Researcher: The target is a HAD family phosphatase from Acidobacteriota, possibly just one domain of it: MLELPQAILFDFDGVLADTEPLHWRCWNEALSPLGIAISWEDYRAHCIGISDREFLEKLGRLANPPHEVDELLPFYPLKKKLFQGESSRGGIVLEETWRCVNAVQNLPLAVVTSSAKQEIEPILQNAKLLRFMATVVYGDEVANLKPHPEPYLTAMKRLGVSSALVLEDSVAGIASAKAAGCEVMEIKDPREVAGRLRERLESLVHFR

The starting design is a 65-residue minibinder: MTAAEFRRETRRRYADASLEDRRLLLRIAIVNNRQQLGAADDGDGERRALLRRRIRELEEMLAEV

The two are predicted to dock like this:
């Protein structure tokens, strides 16, 4: 018999917000003075879920002419500034996603992200999502990132729960949540979150 | 928390929500409290009584929506 989850734990990137295309555009813009660009297809296939240093090492090797990572690292502050500017324009969190989070707020909610607090907290605040979250586990708060279970175990410990429903989009994130013993809803597109979460929960509350 | 305070706080959470979302929010709350009641220690009468009262309050609120 399925029961309501004790908590709902959201990944941010690719779940609550469609941030990967924005990261991709901001990197291409930041690195354009060097003539460096990566297609969306190559970015999606190879670059999601890795550290920024690993990303730049990979991108430098693929560039023509190739670049050492130390030549690319100085562009990181510009990329961060571009990302913050673009993310503040709105639309990164869909209205239907926000409405769904609001509708399920009587369960404990958390965000679990591999991204740093400085990057994500302003976006959560601007989208008016932070107020719903009992906690947020940022990447810079844990010793071991996804796929290690620590990020999801940390969230569950803070919430005082022993099980949760996790919404995740990445191989590493799904592995992390499963290793923490959570039920996982795999999200392939942020646009599906509201519909899938409502359907999952409505079936449980209509029969009780 | 008094029954009046509980009702007021619950209504605040859905004040701006659509009719469908108000019903979902209340139904989730009812089922969540029922699950907590089922898991509660038989010897903790005060917690069990609180949960039963909250379920009744939420059911009444749902009927009003």
């Amino acid at each position: 018999m399925l029961e309501l989850p004790q908590a709902i734990l959201f990944d941010f990137d690719g779940v609550l917000a469609d941030t990967e295309p924005l990261h991709w555009r901001c990197w291409n813009e930041a690195l354009s003075p060097l003539g460096i660009a990566i297609s969306w297809e190559d970015y999606r296939a190879h670059c999601i879920g890795i550290s920024d240093r690993e990303f730049l090492e990979k991108l430098g090797r693929l560039a023509n002419p190739p670049h050492e990572v130390d030549e690319l690292l100085p562009f990181y502050p510009l990329k961060k500034k571009l990302f913050q500017g673009e993310s503040s324009r709105g639309g990164i969190v869909l209205e239907e996603t926000w409405r769904c989070v609001n509708a399920v707020q009587n369960l404990p909610l958390a965000v679990v992200t591999s991204s740093a607090k400085q990057e994500i907290e302003p976006i959560l605040q601007n989208a008016k999502l932070l107020r719903f979250m009992a906690t947020v586990v940022y990447g810079d708060e844990v010793a071991n990132l996804k796929p290690h279970p620590e990020p999801y175990l940390t969230a569950m410990k803070r919430l005082g729960v022993s099980s949760a429903l996790v919404l995740e989009d990445s191989v590493a994130g799904i592995a992390s949540a499963k290793a923490a013993g959570c039920e996982v809803m795999e999200i392939k597109d942020p646009r599906e979150v509201a519909g899938r979460l409502r359907e999952r929960l409505e079936s449980l509350v209509h029969f009780r | 928390m008094t029954a009046a305070e509980f009702r007021r706080e619950t209504r605040r959470r859905y004040a701006d929500a659509s009719l469908e979302d108000r019903r979902l929010l209340l139904r989730i709350a009812i089922v969540n409290n029922r699950q907590q009641l089922g898991a509660a220690d038989d010897g903790d009468g005060e917690r069990r009584a609180l949960l039963r009262r909250r379920i009744r309050e939420l059911e009444e609120m749902l009927a009003e929506v």

Where does it sit?

Modeller: Against the target's stretch from Trp98 to Pro108, the helix carrying Arg198 to Val205, and the loop around Leu4. The binder's second helix makes most of the contacts: Leu24, Ile28 and Val31 lie along the target's surface, Asp21 forms a salt bridge with target Arg198, and Gln35 hydrogen-bonds to the backbone of target Leu4. From the binder's first helix, Arg13 reaches target Gln105 and Asn106. All structures and outcomes here are computed predictions, with nothing measured at the bench.

Researcher: Each step edits the parent, meaning the best design so far. What does p.Leu25Glu/p.Arg27His/p.Val31Ile do?

Modeller: It is expected to hurt badly, leaving no reliable binding pose. In the parent, Leu25 rests on target Ala103, Gln105 and Asn106, Arg27 hydrogen-bonds to target His206, and Val31 touches target Leu4 and Val205. A partly buried charge at 25 or the shorter reach at 27 could be costly, but the edits can't be separated.

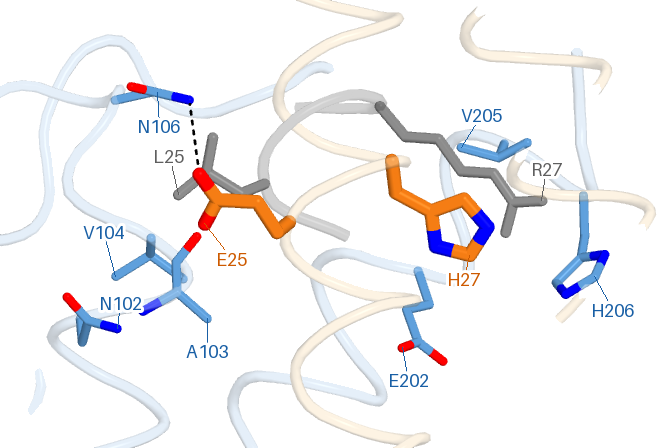
Close-up of p.Leu25Glu/p.Arg27His near target Ala103, Asn106 and His206, with old side chains gray, new ones orange and target residues blue. Throughout, dashed lines are the polar contacts of just the one model drawn; the discussion ignores those that don't recur across predictions.

Researcher: And p.Asp21Gln/p.Val31Met?

Modeller: This pair should also hurt severely, and the binder's placement becomes uncertain. Neutral glutamine cannot keep the salt bridge to target Arg198, and methionine is longer than the valine fitted against target Leu4 and Val205. Either may be responsible.

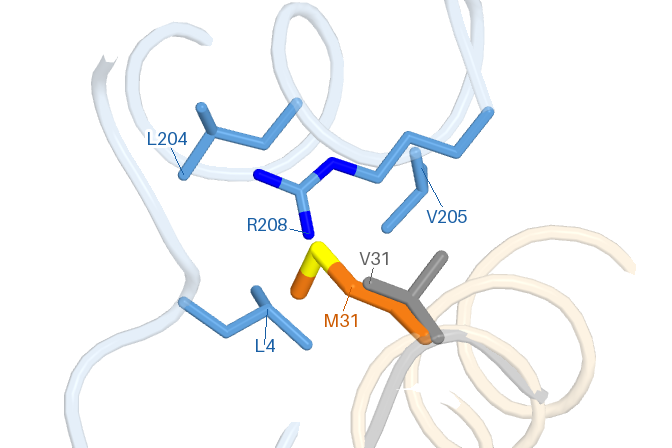
The p.Val31Met variant laid onto the parent's pose, beside target Leu4, Leu204 and Val205.

Researcher: What about p.Glu20Ser/p.Leu24Lys?

Modeller: It is predicted to hurt greatly, with no dependable complex. On charge alone it looks attractive, since serine removes a negative group near target Glu202 and lysine adds a positive one. But Leu24 lies against that glutamate, and I infer that its nonpolar bulk may matter more than charge pairing.

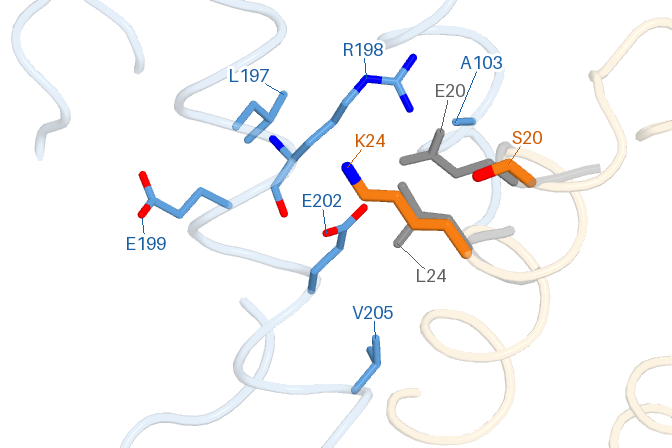
The p.Glu20Ser/p.Leu24Lys variant laid onto the parent's pose, near target Arg198 and Glu202.

Researcher: How does p.Ile28Met/p.Gln35Trp fare?

Modeller: It is expected to hurt, and the binder docks elsewhere. Ile28 sits on target Val104 and Leu107, whereas Met28 meets target Ile38, Leu59 and Leu62. Trp35 gives up the bond to target Leu4 and lies on the target's Asn28, Glu29 and Ser32. The larger hydrophobic side chains may suit the original site less well, so the starting design remains the parent.

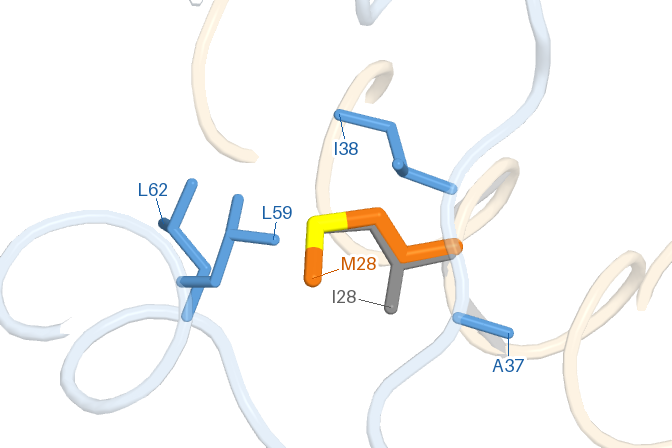
The p.Ile28Met site with the old binder laid onto the new pose, near target Ile38, Leu59 and Leu62.

Researcher: What happens with p.Leu25Gln?

Modeller: That edit is expected to help, and it gives us a new parent. Gln25 keeps leucine's contact with target Ala103 and the bond from its own backbone to target Asn106, while adding a hydrogen bond to the backbone of target Asn102. A neutral amide probably suits this polar patch because it can satisfy a group that leucine cannot. Binder Gln35 also picks up a contact with target Glu3.

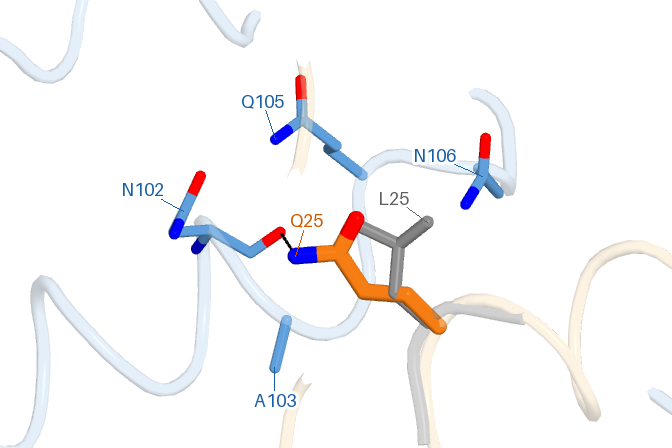
Close-up of p.Leu25Gln with target Asn102, Ala103, Gln105 and Asn106.

Researcher: Then p.Arg13Lys/p.Ala29Gly?

Modeller: The prediction is that it helps, so both edits are carried forward. Lys13 reproduces arginine's contacts with target Gln105 and Asn106. Gly29 only grazes that asparagine, where alanine pressed against it, and binder Ile28 now reaches it. Losing the methyl group may let the helix settle closer, though neither edit is isolated.

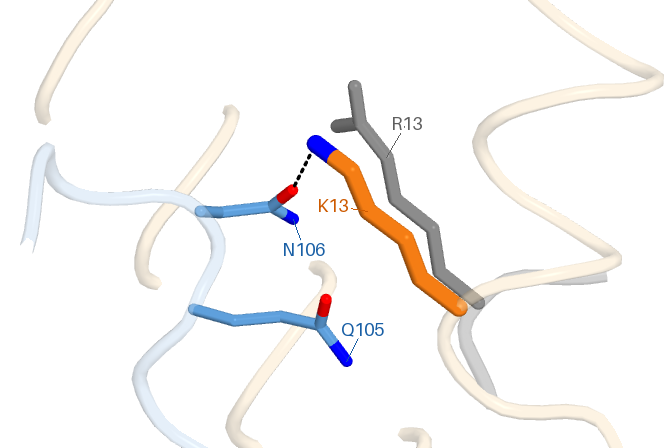
Close-up of p.Arg13Lys beside target Gln105 and Asn106.

Researcher: What comes of p.Ile28Tyr/p.Asn32Phe/p.Gln35Met?

Modeller: It should hurt a great deal, as no convincing pose emerges. The parent's Ile28 nestles among target Val104, Asn106, Leu107 and Leu201, with Asn32 also on target Leu107. Two aromatic rings could overcrowd that area, and methionine cannot replace glutamine's hydrogen bond to target Leu4.

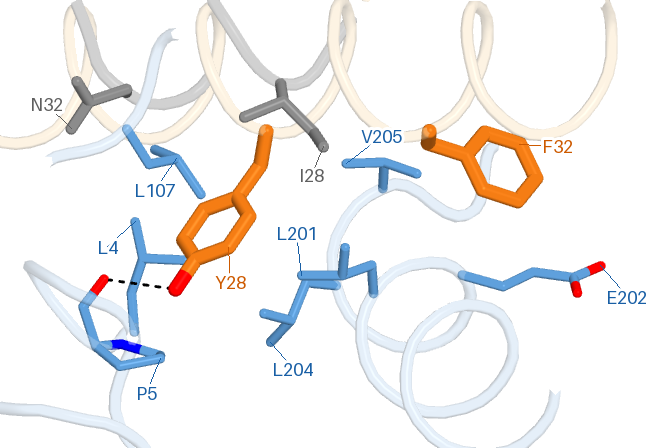
Close-up of p.Ile28Tyr/p.Asn32Phe near target Leu4, Leu107 and Leu201.

Researcher: And p.Gln35Arg?

Modeller: It is expected to make little difference, so the parent stays. Arginine bonds to the backbones of both target Leu4 and Pro5 and rests on target Gln6. Elsewhere, binder Lys13 switches its backbone bond from target Gln105 to Asn102. The extra bonding at 35 brings no clear gain, perhaps because water competes for those loop groups.

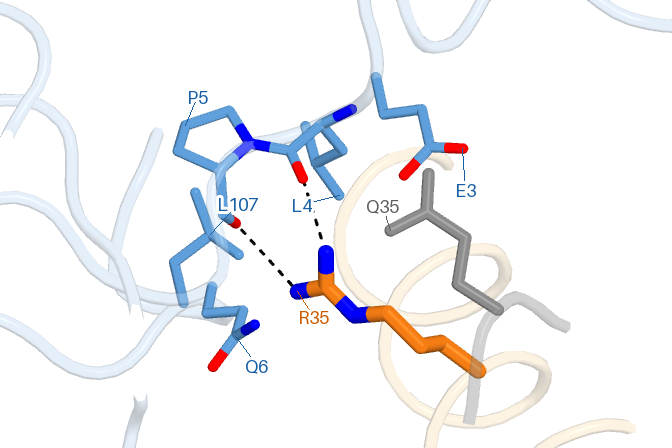
Close-up of p.Gln35Arg with target Leu4, Pro5 and Gln6.

Researcher: What about p.Lys13Ile/p.Asp21Glu/p.Asn32Tyr?

Modeller: Together they are predicted to hurt. Glu21 forms salt bridges with target Arg99 as well as Arg198, and Tyr32 spreads over target Gln6, Leu107 and Pro108. However, Ile13 loses the hydrogen bonds to target Gln105 and Asn106, and binder Ile28 slides off target Asn106 and Leu201 toward Val205. Those losses may outweigh the new contacts.

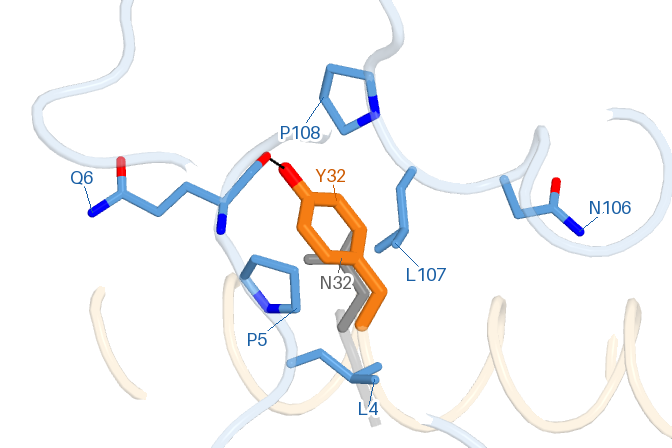
Close-up of p.Asn32Tyr with target Gln6, Leu107 and Pro108.

Researcher: How about p.Asp16Glu/p.Ala17Leu/p.Gln35Arg?

Modeller: This combination is expected to help and becomes the parent. In the binder's loop, Ala17 hardly reaches target Asn102, but Leu17 covers target Arg99, Asn102 and Ala103. Glu16 brushes target Trp98 and Arg99, and Arg35 again bonds to the backbones of target Leu4 and Pro5. Binder Gln25 gains another bond to target Asn102, to which Lys13's backbone bond also moves. Since Arg35 alone changes little, the loop edits are the likelier source, although their shares are unknown.

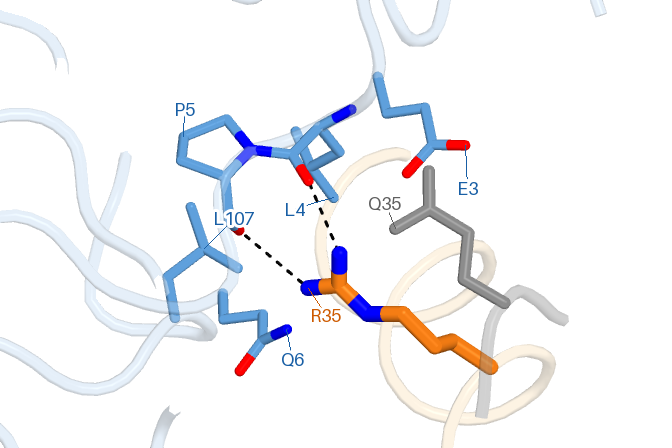
Close-up of p.Gln35Arg near target Glu3, Leu4, Pro5 and Gln6.

Researcher: What does p.Arg54Lys/p.Leu58Met do?

Modeller: It should help, and both edits are kept. They lie in the binder's third helix, where neither original residue has a consistent contact with the target. Lys54 still has none, and Met58 just skims target Asn106. The contacts don't explain the gain.

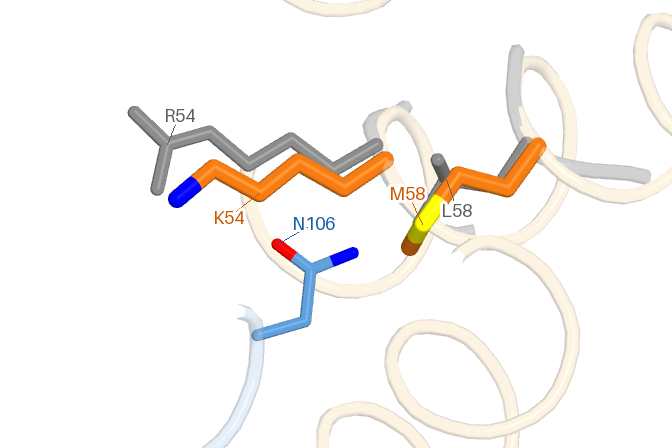
Close-up of p.Arg54Lys/p.Leu58Met with target Asn106.

Researcher: And p.Ile30Val?

Modeller: No real change is expected, and it isn't kept. Position 30 belongs to the binder's second helix, but neither side chain holds a contact with the target, so trimming one carbon probably leaves the interface alone.

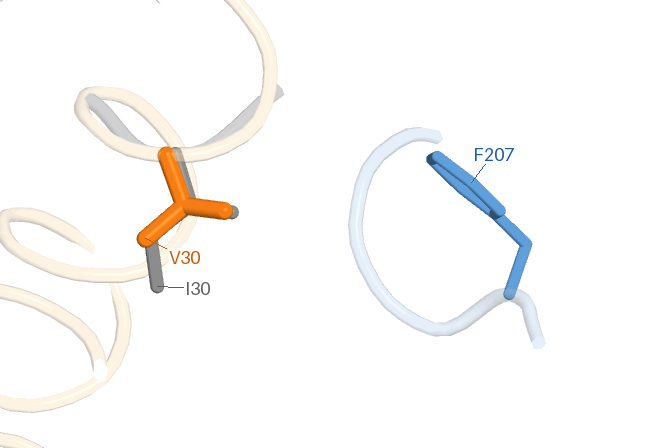
Close-up of p.Ile30Val with target Phe207.

Researcher: What follows from p.Leu24Ile/p.Gln25Arg/p.Val31Gln?

Modeller: It is predicted to hurt heavily, and the pose shifts. Ile24 keeps target Leu201 and Glu202 and adds Arg198, while Arg25 bonds to the backbones of target Asn102 and Ala103. But the bond from position 25 to target Asn106 disappears, polar Gln31 loses target Val205, and binder Lys13 lets go of target Asn102 and Gln105. The new contacts seem to come at the expense of the overall fit.

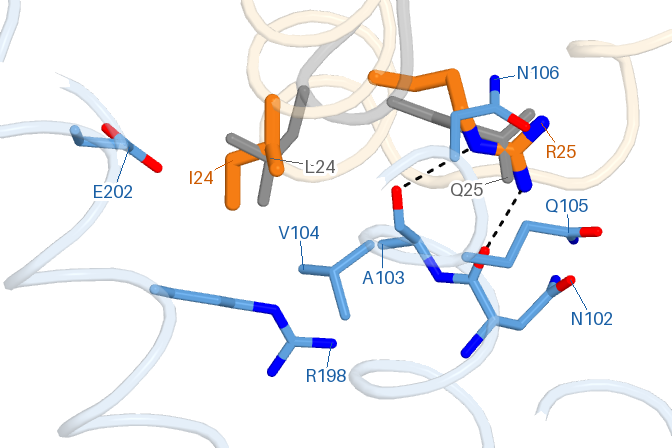
Close-up of p.Leu24Ile/p.Gln25Arg near target Asn102, Ala103, Arg198 and Glu202.

Researcher: What about p.Lys13Ile alone?

Modeller: That single edit is expected to hurt sharply. Isoleucine still touches target Gln105, but the bond from the binder's backbone to target Asn102 is gone. A side chain branched close to the backbone may keep this part of the first helix from sitting as it does with slender, flexible lysine. The same edit may have contributed to the earlier setback with Glu21 and Tyr32.

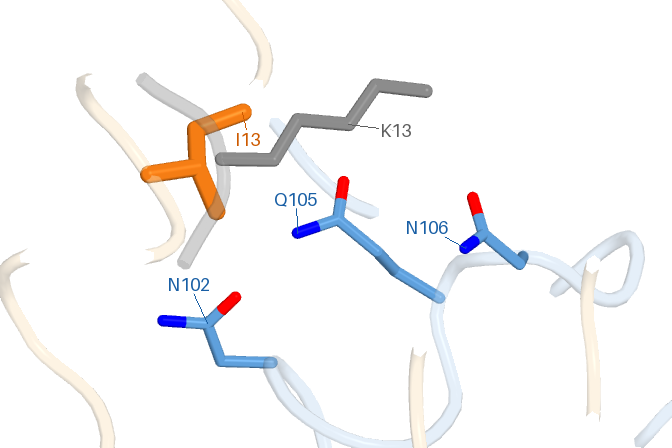
Close-up of p.Lys13Ile with target Asn102, Gln105 and Asn106.

Researcher: And p.Leu24Lys/p.Leu50Gln?

Modeller: It should hurt badly, with no trustworthy pose left. Leu24 lies on target Leu201 and Glu202, while Leu50, in the third helix, has no regular target contact. Both designs with Lys24 lose their pose, which suggests a charge is unwelcome there, though Gln50 could also disturb the binder's fold.

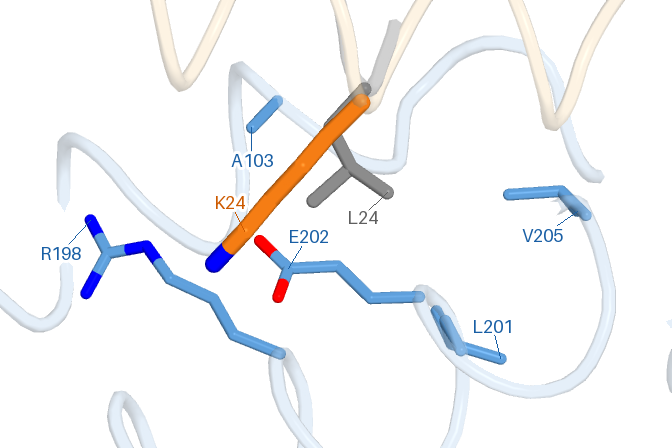
The p.Leu24Lys variant laid onto the parent's pose, near target Leu201 and Glu202.

Researcher: How does p.Val31Tyr/p.Arg34Val turn out?

Modeller: The pair is expected to hurt. Tyr31 keeps valine's contacts with target Leu4 and Val205 and adds Leu204 and Phe207, while position 34 stays clear of the target. The contacts don't account for the decline. The ring may fit awkwardly, or valine, a poorer helix former than arginine, may weaken the binder's helix.

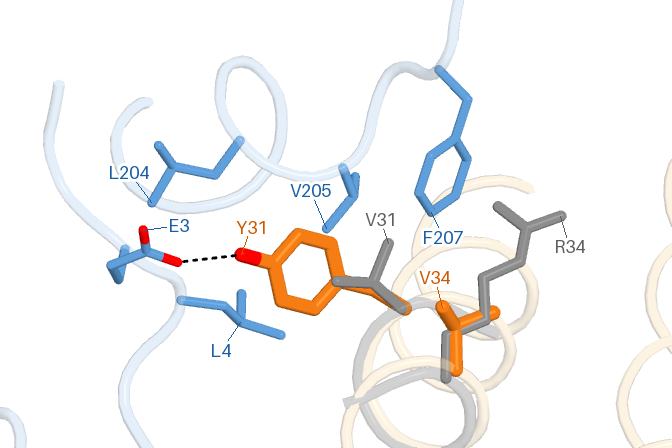
Close-up of p.Val31Tyr/p.Arg34Val near target Leu4, Leu204, Val205 and Phe207.

Researcher: What about p.Ile28Phe/p.Val31Ala?

Modeller: It is predicted to hurt severely, and the binder finds no settled position. Phenylalanine may be too broad for Ile28's place between target Val104, Leu107 and Leu201, while alanine would cover less of target Leu4 and Val205. Adding bulk at one position evidently doesn't offset removing it at the other.

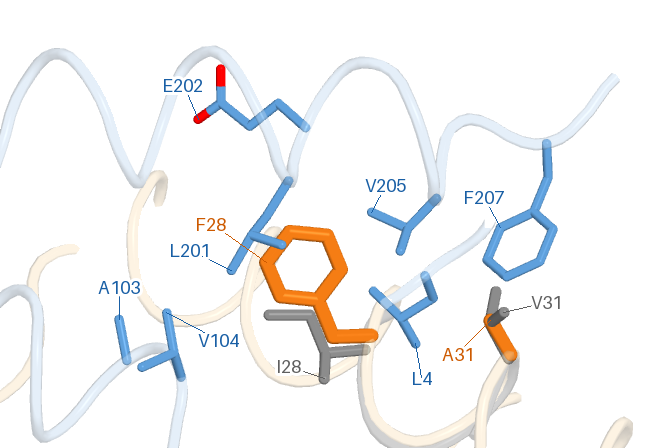
The p.Ile28Phe/p.Val31Ala variant laid onto the parent's pose, near target Leu4, Val104, Leu201 and Val205.

Researcher: And p.Leu24Phe?

Modeller: It is expected to leave binding about the same, so the parent stands. The ring keeps target Leu201 and Glu202 and extends to Ala103, Arg198 and Val205, and binder Glu20 gains a salt bridge with target Arg198. Meanwhile, binder Asp21 loses target Ala103 and Ile28 loses target Leu201. The gains and losses plausibly cancel.

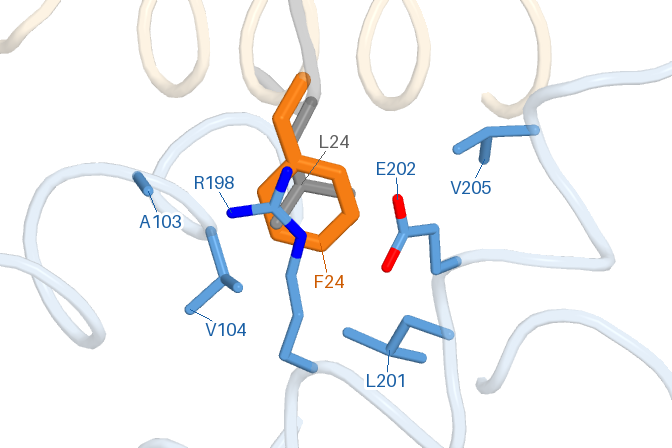
Close-up of p.Leu24Phe with target Ala103, Arg198, Leu201, Glu202 and Val205.

Researcher: Which design comes out best overall?

Modeller: The one carrying p.Arg13Lys/p.Asp16Glu/p.Ala17Leu/p.Leu25Gln/p.Ala29Gly/p.Gln35Arg/p.Arg54Lys/p.Leu58Met. It is predicted to bind far better than the start, with a confidently modelled interface. Its sequence is: MTAAEFRRETRRKYAELSLEDRRLQLRIGIVNNRRQLGAADDGDGERRALLRRKIREMEEMLAEV

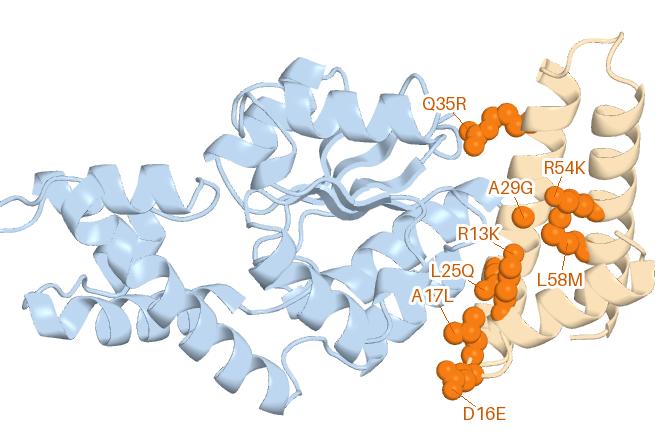
The whole final complex, with the target pale blue, the binder pale orange and the side chains that differ from the start as orange spheres.

Researcher: So what does this target want from a binder?

Modeller: The predictions favor a hydrophobic stripe on the second helix: Leu24 on target Leu201 and Glu202, Ile28 among target Val104, Leu107 and Leu201, and Val31 on target Leu4 and Val205. Position 24 tolerates phenylalanine. Every design altering 28 or 31 fares worse, though always with other edits present.

Beside that stripe, they favor hydrogen bonding to the target's Asn102 to Asn106 stretch, with neutral glutamine at 25 and a long, flexible residue such as lysine at 13. The best design also covers target Arg99 and Ala103 with Leu17, keeps Gly29 small, and pairs Asp21 with target Arg198. At 35, either glutamine or arginine can bond to the backbone of the target's Leu4 loop.

The clearest thing to avoid is isoleucine at 13. On evidence from combined edits only, the predictions also disfavor lysine at 24, a charge at 25 and aromatic rings at 28. Extra contacts alone are a poor guide, particularly when they displace existing ones.